# Substitutions in a nanobody designed against UPF0179 protein HWN65_09980

The target was the UPF0179 protein HWN65_09980 from a Candidatus Helarchaeota archaeon.

Target sequence: MDRILTLIGVKLAKKNRKFIFSGALPECENCDPSLKSVCLNNLEKGRMYEIIDIRNIIHPCAVHDGGVTVVEVQKAPIKTALDARKVYEGTTISFQYLDCDETSCKNYIFCKPKGIKENVKYKITQIFGNLPHICEKGKRLKLVELKG

Starting nanobody, numbered sequentially along the chain: DVQLVESGGGLVNPGGSLRLSCAASGRISSTYTMGWFRQAPGKEREFVVAIGGRYIFPDAVSLEGRFTISRDNAKNTVYLQINSLRPEDTAVYYCASGPPGRLKNPYSSSSYAYWGQGTLVTVSS

Predicted starting complex, target first:
């Protein structure tokens, strides 16, 4: 399990909290270079992370009230629907969203997962089986866990 | 001074989706926290999702990732995409903006200085 050090606002630091990194802000431009590097360079924009530990080392920040604290995060495992014909545990895939635009679908959160990137390689670490609801488009799908 | 106007609410069937819009009439910097809250009849206003600072602040556990915030700075507009709607999502949805300055607590309604009038979402049972 890869643990990543970063800085997060003190009021946001809670074990098991998930967040999506949305990138630097203009206020970060003049930040101490060593703090800026830890805060920004270890995370990928658009990817979901989970806080796994808090080190209680606090630094000032122009963005976050009360400052930022050092945390350990991991890339959040992502549950997603994949074409059943492509699902084998332990294999690596290049992620592509399913060709479906049904925003009202009860499986939407699995077919359009957040915090994942297209054209990036992910390992299938678990196969959960069928989706909780029937696919109204007739697609043959399996619910899996991806780790990248 | 910021004025916020929500739109996009309405009556929908269970399992449906809606996209709510929050148009701002004042300048919103990227450091402002913009949040969505909702209030069901007879209940306290509750946090849905926020964007501000370097992060999106989801409440994915209780809302199962069905609510997505996005921001279009060119249009000075914040959106809430609601998917897989359920009868318990019936509520007035409010857009809120924090004050200028440092981010306080994006999860608390008391941290937000500007509020829209709300837009009603009704999910039929």
């Amino acid at each position: 399990m890869d643990r990543i050090l970063t800085l997060i606002g003190v009021k946001l630091a809670k074990k098991n909290r998930k967040f999506i990194f949305s990138g630097a802000l203009p206020e970060c431009e003049n930040c101490d270079p060593s703090l800026k590097s830890v805060c920004l360079n270890n995370l990928e924009k658009g990817r979901m992370y989970e806080i796994i530990d808090i080190r209680n080392i606090i630094h000032p920040c122009a963005v976050h009230d009360g400052g930022v604290t050092v945390v350990e995060v991991q890339k959040a495992p992502i549950k997603t629907a994949l074409d059943a014909r492509k699902v084998y545990e332990g294999t690596t895939i290049s992620f592509q969203y399913l060709d479906c635009d049904e925003t009202s679908c009860k499986n939407y959160i699995f077919c359009k997962p957040k915090g994942i990137k297209e054209n990036v390689k992910y390992k299938i670490t678990q196969i959960f089986g069928n989706l909780p609801h029937i696919c109204e488009k007739g697609k043959r799908l399996k619910l899996v866990e991806l780790k990248g | 001074d910021v004025q916020l106007v929500e739109s996009g609410g309405g009556l929908v069937n269970p399992g449906g989706s809606l996209r709510l819009s929050c148009a701002a009439s004042g300048r919103i910097s990227s450091t402002y926290t913009m949040g969505w809250f909702r209030q069901a009849p007879g209940k306290e206003r509750e946090f849905v999702v926020a964007i501000g600072g370097r992060y999106i602040f989801p409440d994915a556990v209780s809302l199962e990732g069905r609510f997505t915030i996005s921001r279009d700075n060119a249009k000075n507009t914040v959106y809430l995409q609601i998917n897989s709607l359920r009868p318990e999502d019936t509520a007035v949805y409010y857009c809120a903006s924090g004050p200028p300055g440092r981010l306080k607590n994006p999860y608390s309604s008391s941290s937000y200085a500007y509020w829209g009038q709300g837009t009603l979402v009704t999910v039929s049972s």

All structures were modeled and all binding outcomes predicted from computed interface scores, not measured.

## Tyr55 to Lys

Changing Tyr55 to Lys in the binder's CDR2 was predicted to impair binding severely relative to the starting design. The tyrosine had packed against target Ile8, Phe19, Phe21 and His64, and hydrogen-bonded to the Leu7 backbone and, through its own backbone, to Ser22. The mutant could not be placed reliably on the target. A flexible, charged side chain was probably a poor substitute for a ring in this largely nonpolar site.

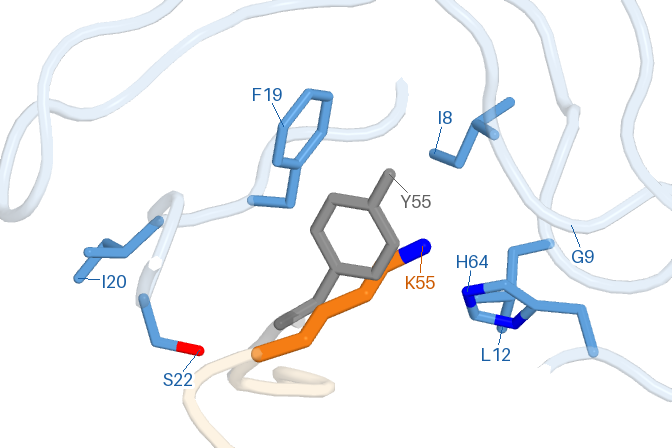
Tyr55 to Lys, overlaid on the earlier pose near target Ile8, Phe19 and His64, with the old side chain gray, the new one orange and target residues blue. Throughout, dashed lines are the polar contacts of just the one model drawn; the description keeps to bonds found in a majority of the models.

## Ile56 to Pro

The mutant with Ile56 changed to Pro in CDR2 scored far below the running best, still the starting design. Ile56 had formed a backbone-to-backbone hydrogen bond with Ile20 in a target strand, and no dependable pose emerged with proline. Proline lacks an amide hydrogen and restricts the backbone, either of which could have disrupted this pairing.

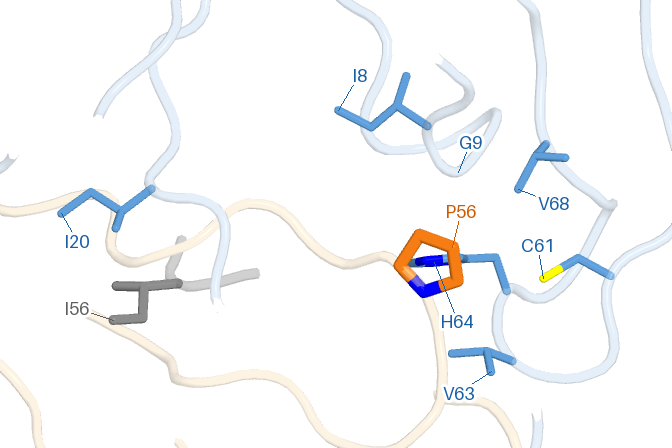
Ile56 to Pro, overlaid on the earlier pose near target Ile8, Ile20 and His64.

## Tyr55 to Trp

Replacing Tyr55 with Trp was predicted to be harmless but no improvement, so tyrosine stayed. Tryptophan still packed against target Ile8 and Phe19, but gave up the hydrogen bonds and the contacts with Phe21 and His64, while binder Arg54 lost its packing on target Ala24. Alongside the lysine result, this suggested that an aromatic surface mattered more here than the tyrosine hydroxyl.

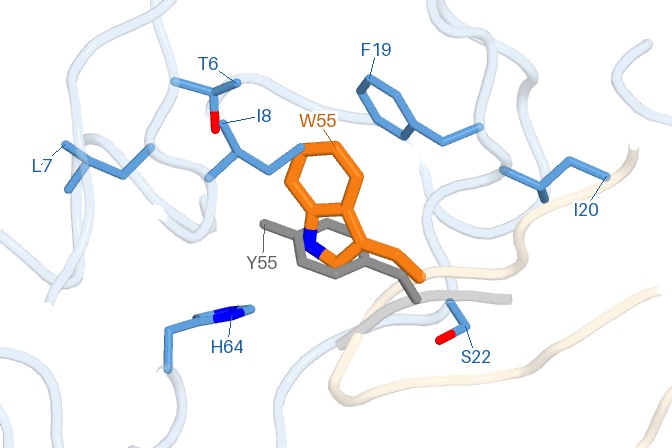
Tyr55 to Trp, with target Ile8, Phe19, Ser22 and His64.

## Thr31 to Asp

Substituting Asp for Thr31 in CDR1 gave a mutant that was greatly inferior by the score. Threonine had rested against Glu27 in a target helix, whereas the mutant's binding mode was uncertain. Repulsion between the new carboxylate and that glutamate was a plausible cause.

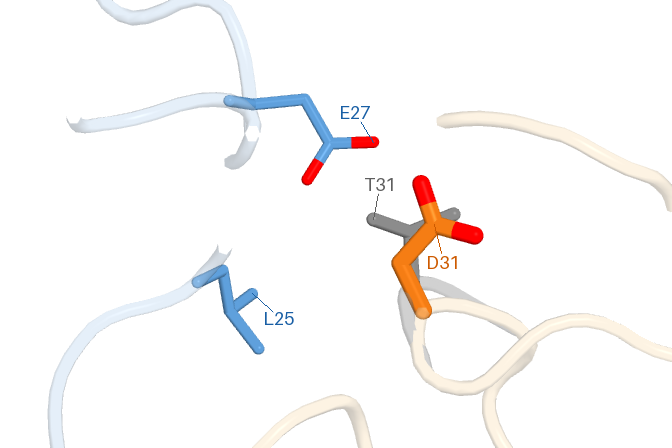
Thr31 to Asp, overlaid on the earlier pose beside target Leu25 and Glu27.

## Gly53 to Thr

With Gly53 changed to Thr in CDR2, the binder underperformed badly in silico. Glycine had only grazed target Ser22, Leu25 and Val63, and the mutant yielded no trustworthy pose. Such light contacts did not explain the loss, although a branched side chain may have crowded the site or distorted the loop just before binder Arg54 and Tyr55.

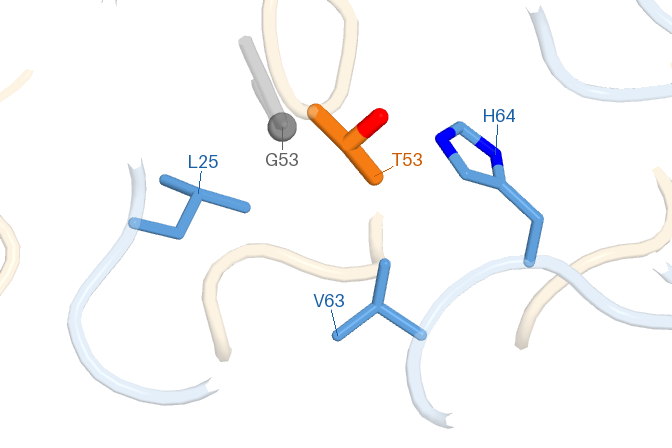
Gly53 to Thr, with target Leu25, Val63 and His64.

## Leu103 to Gly

The substitution of Leu103 to Gly in CDR3 scored level with the running best and was not retained. Leucine had made only marginal contact with target Asp65, and glycine was similarly peripheral to Lys11 and Asp65. In this background, the side chain apparently contributed little.

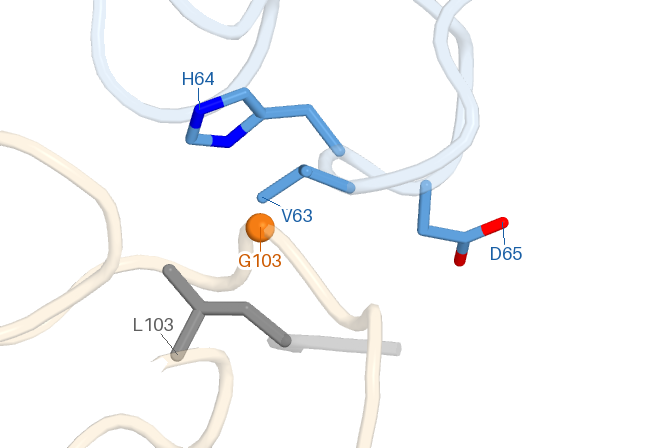
Leu103 to Gly, with target Val63, His64 and Asp65.

## Arg102 to Leu

Changing Arg102 to Leu in CDR3 was predicted to be neutral, and arginine was kept. Arginine had packed against target Asp65, while leucine lay against the adjacent His64. The new contact may have offset the loss of a positive charge near the aspartate.

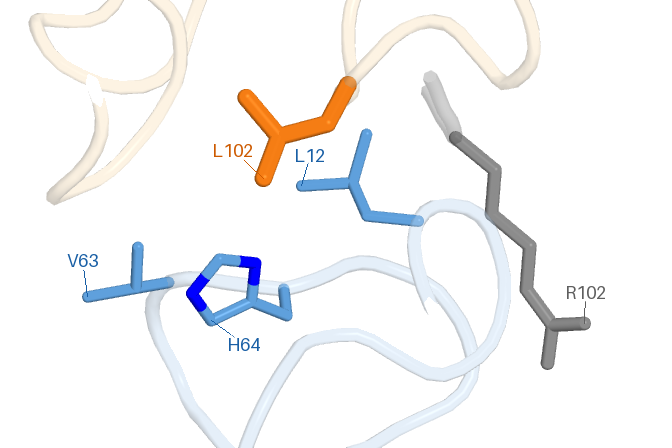
Arg102 to Leu near target Leu12, Val63 and His64, with the earlier binder overlaid on the new pose.

## Pro58 to Ile

Replacing Pro58 with Ile in CDR2 was predicted to be very harmful. Proline had lightly brushed target Lys18 and Phe19, and the mutant could not be positioned with confidence. Contacts alone gave little explanation. The proline ring may have held CDR2 in shape, or the space may have been too small for isoleucine.

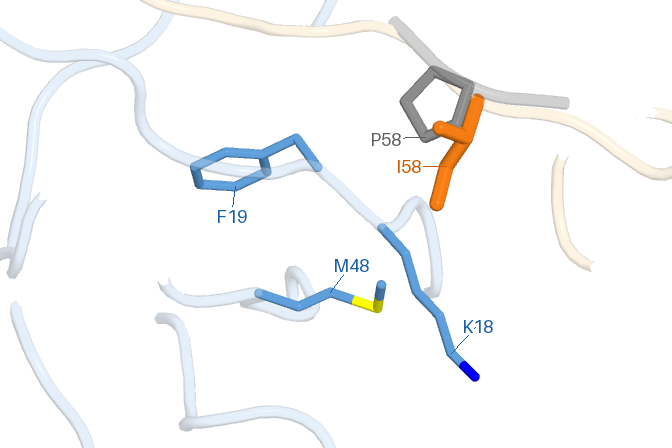
Pro58 to Ile, with target Lys18, Phe19 and Met48.

## Arg54 to Thr

The mutant carrying Thr in place of Arg54 in CDR2 was inferior by the score. Arginine had packed along target Phe21, Gly23, Ala24 and Leu25 and hydrogen-bonded to His64, while its backbone bonded to Ser22. No reliable pose was obtained with threonine, which was probably too short to both cover that target loop and reach the histidine.

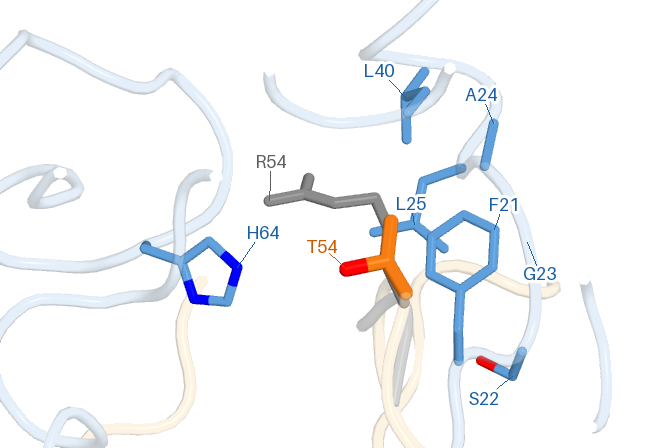
Arg54 to Thr, with target Phe21 through Leu25 and His64.

## Gly101 to Arg

With Gly101 changed to Arg in CDR3, the mutant outperformed the starting design by a wide margin in silico and became the running best. Glycine had made no persistent contact, but arginine packed against target Asp65, and binder Tyr55 gained packing on target Leu12. A long, positive side chain likely suited this acidic spot and may have helped seat the rest of the interface.

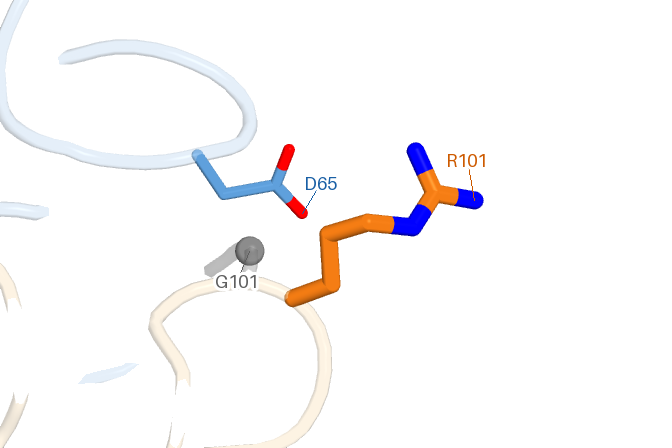
Gly101 to Arg beside target Asp65, with the earlier binder overlaid on the new pose.

## Pro58 to Trp

Changing Pro58 to Trp in the Arg101 background was predicted to impair binding greatly. In the running best, proline packed against target Lys18 and Met48, whereas the mutant had no well-defined pose. As with isoleucine, a larger residue had replaced the backbone-constraining ring, suggesting a need for compactness, rigidity or both.

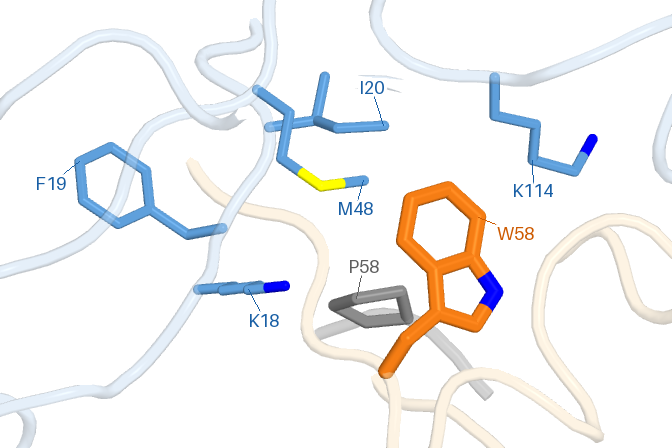
Pro58 to Trp, with target Lys18, Phe19, Ile20 and Met48.

## Asp59 to Gln

The substitution of Asp59 to Gln in CDR2 scored far below the running best. Neither residue contacted the target consistently, so direct interactions did not account for the result. The backbone of binder Tyr55 did lose its hydrogen bond to target Ser22, hinting that the aspartate supported the loop's conformation. Losing a negative charge near a lysine-bearing target surface may also have mattered.

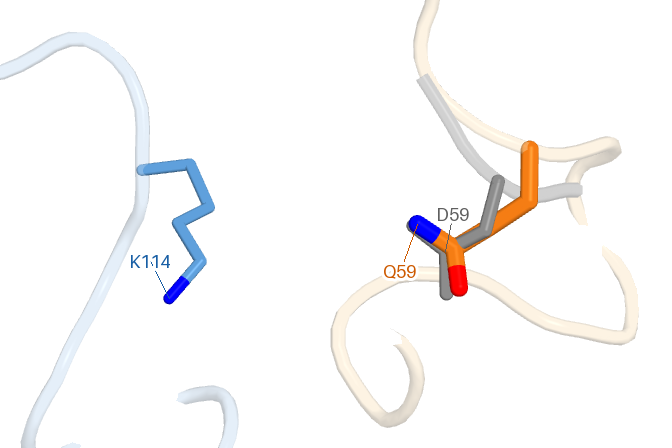
Asp59 to Gln, with target Lys114.

## Asn105 to Asp

Replacing Asn105 with Asp in CDR3 was predicted to be helpful, and this mutant, which also carried Arg101, became the running best. Asparagine had just reached Arg17 in a target strand, while aspartate formed a salt bridge with it. Because the two side chains are nearly the same size, the gain most likely came from the complementary charge.

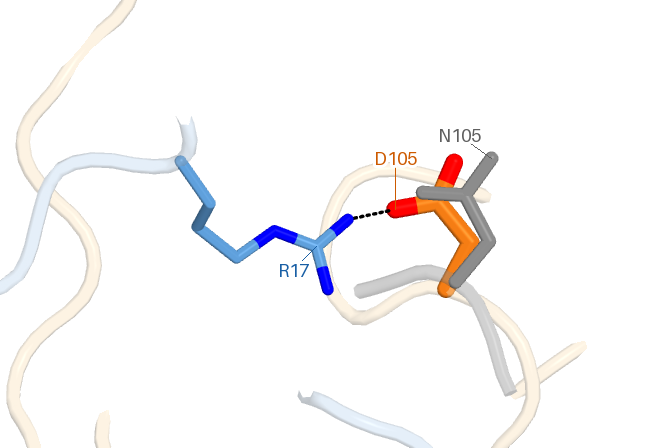
Asn105 to Asp, with target Arg17.

## Tyr107 to Asp

The mutant with Tyr107 changed to Asp in CDR3 performed on a par with the running best in silico and was not carried forward. Tyrosine had only skimmed target Arg17 and Lys18, and aspartate made no lasting contact. In the binder framework, Phe67 lost a backbone hydrogen bond to target Lys114. An acid near basic residues apparently added little when it did not pair with them.

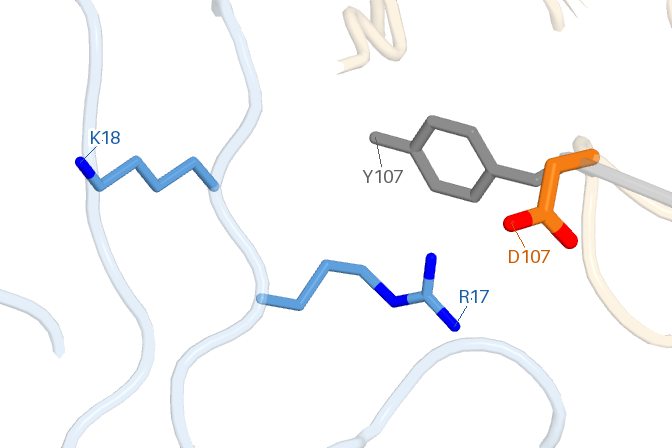
Tyr107 to Asp, with target Arg17 and Lys18.

## Pro106 to Ser

Changing Pro106 to Ser in CDR3 gave a mutant superior by the score, which became the running best with Arg101 and Asp105 retained. Proline had packed against Leu12 in a target helix, whereas serine hardly reached it, and the pose shifted. In CDR2, Arg54 gained a hydrogen bond to the target Gly23 backbone, Ile56 packed on target Ile20, and Pro58 packed on target Lys18. Binder Ser30 and Thr31 lost their contacts with target Glu27, and the backbone of binder Gly15 lost a hydrogen bond to target Thr103. Removing the proline may have loosened CDR3 enough for CDR2 to settle more closely.

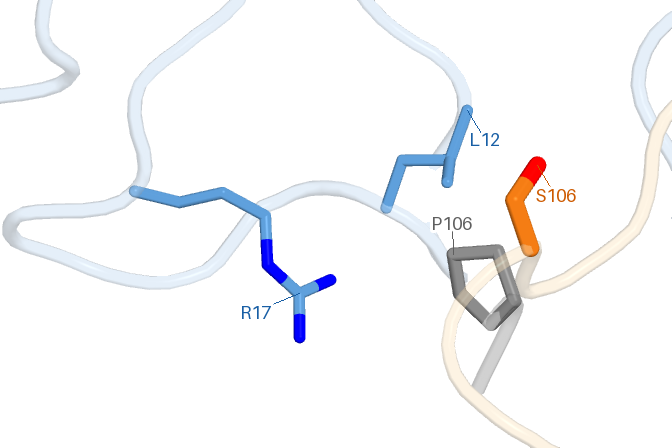
Pro106 to Ser, with target Leu12 and Arg17.

## Leu103 to Asn

Substituting Asn for Leu103 was predicted to be strongly harmful. In the running best, leucine now packed against target Leu25, Val63 and His64 and formed backbone-to-backbone hydrogen bonds with Val63 and Asp65. Asparagine kept only faint contact with Val63 and His64. Binder Lys104 also lost its packing on target Asp65, and binder Arg54 traded its hydrogen bond to target Gly23 for packing. New hydrogen bonds from binder Ser17 to target Thr103 and from binder Tyr55 to the target Leu7 backbone evidently did not compensate. Glycine had been tolerated when position 103 was peripheral, so the nonpolar side chain probably became important once the loop engaged this patch.

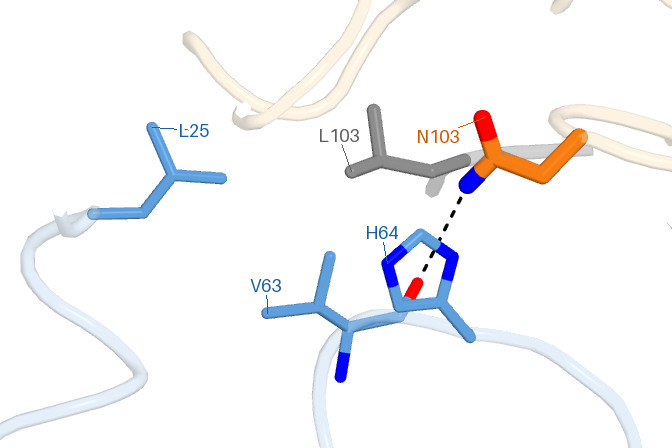
Leu103 to Asn, with target Leu25, Val63 and His64.

## Ser106 to Ala

With Ser106 changed to Ala, the mutant scored about the same as the running best, and serine remained. Both residues made only slight contact with target Leu12, although binder Phe57 lost its packing on target Phe19. The hydroxyl therefore seemed dispensable, consistent with the earlier gain having come from replacing proline with a small residue.

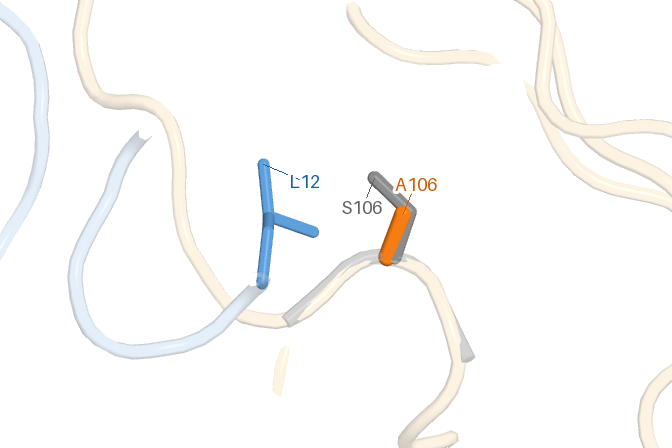
Ser106 to Ala, with target Leu12.

## The resulting design

The best design overall combined three CDR3 substitutions: Gly101 to Arg, Asn105 to Asp and Pro106 to Ser. It scored far above the starting nanobody, and its interface was modeled with confidence.

Final sequence: DVQLVESGGGLVNPGGSLRLSCAASGRISSTYTMGWFRQAPGKEREFVVAIGGRYIFPDAVSLEGRFTISRDNAKNTVYLQINSLRPEDTAVYYCASGPPRRLKDSYSSSSYAYWGQGTLVTVSS

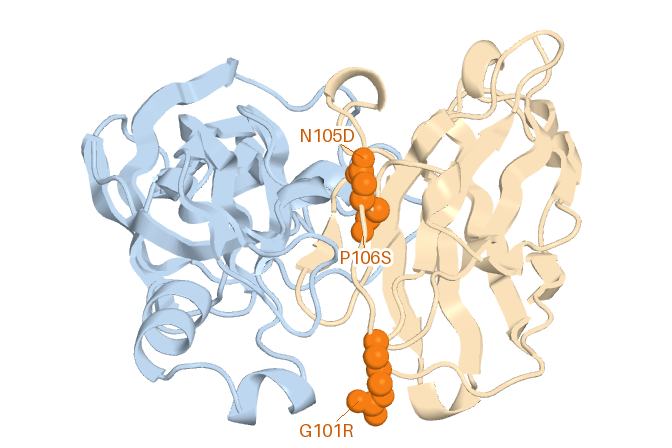
The final complex, with the target pale blue, the binder pale orange and the side chains that differ from the start as orange spheres.

## What the predictions favored for this target

The predictions favored an interface anchored by CDR2. Binder position 55 called for an aromatic ring, which in the final design lay against target Ile8, Leu12, Phe19, Phe21 and His64, with binder Phe57 also covering Leu12 and Phe19. Position 54 suited a long, hydrogen-bonding arginine reaching target Leu25 and His64, and position 56 a backbone free to pair with target Ile20. Binder Gly53, Pro58 and Asp59 were best left unchanged, however sparse their contacts.

In CDR3, the predictions favored complementary charges around a nonpolar contact. In the final model, binder Arg101, Arg102 and Asp105 formed salt bridges with target Glu27, Asp65 and Arg17, respectively, while binder Leu103 packed against target Leu25, Val63 and His64. A small residue, serine or alanine, suited position 106. Positions 102 and 107 each tolerated the one substitution tried.

The binder changes to avoid, according to these predictions, were lysine at 55, a short side chain at 54, proline at 56 or 106, added bulk at 53 or 58, loss of the acid at 59, an acid at 31 near target Glu27, and a polar residue at 103 once that position was packed against the target.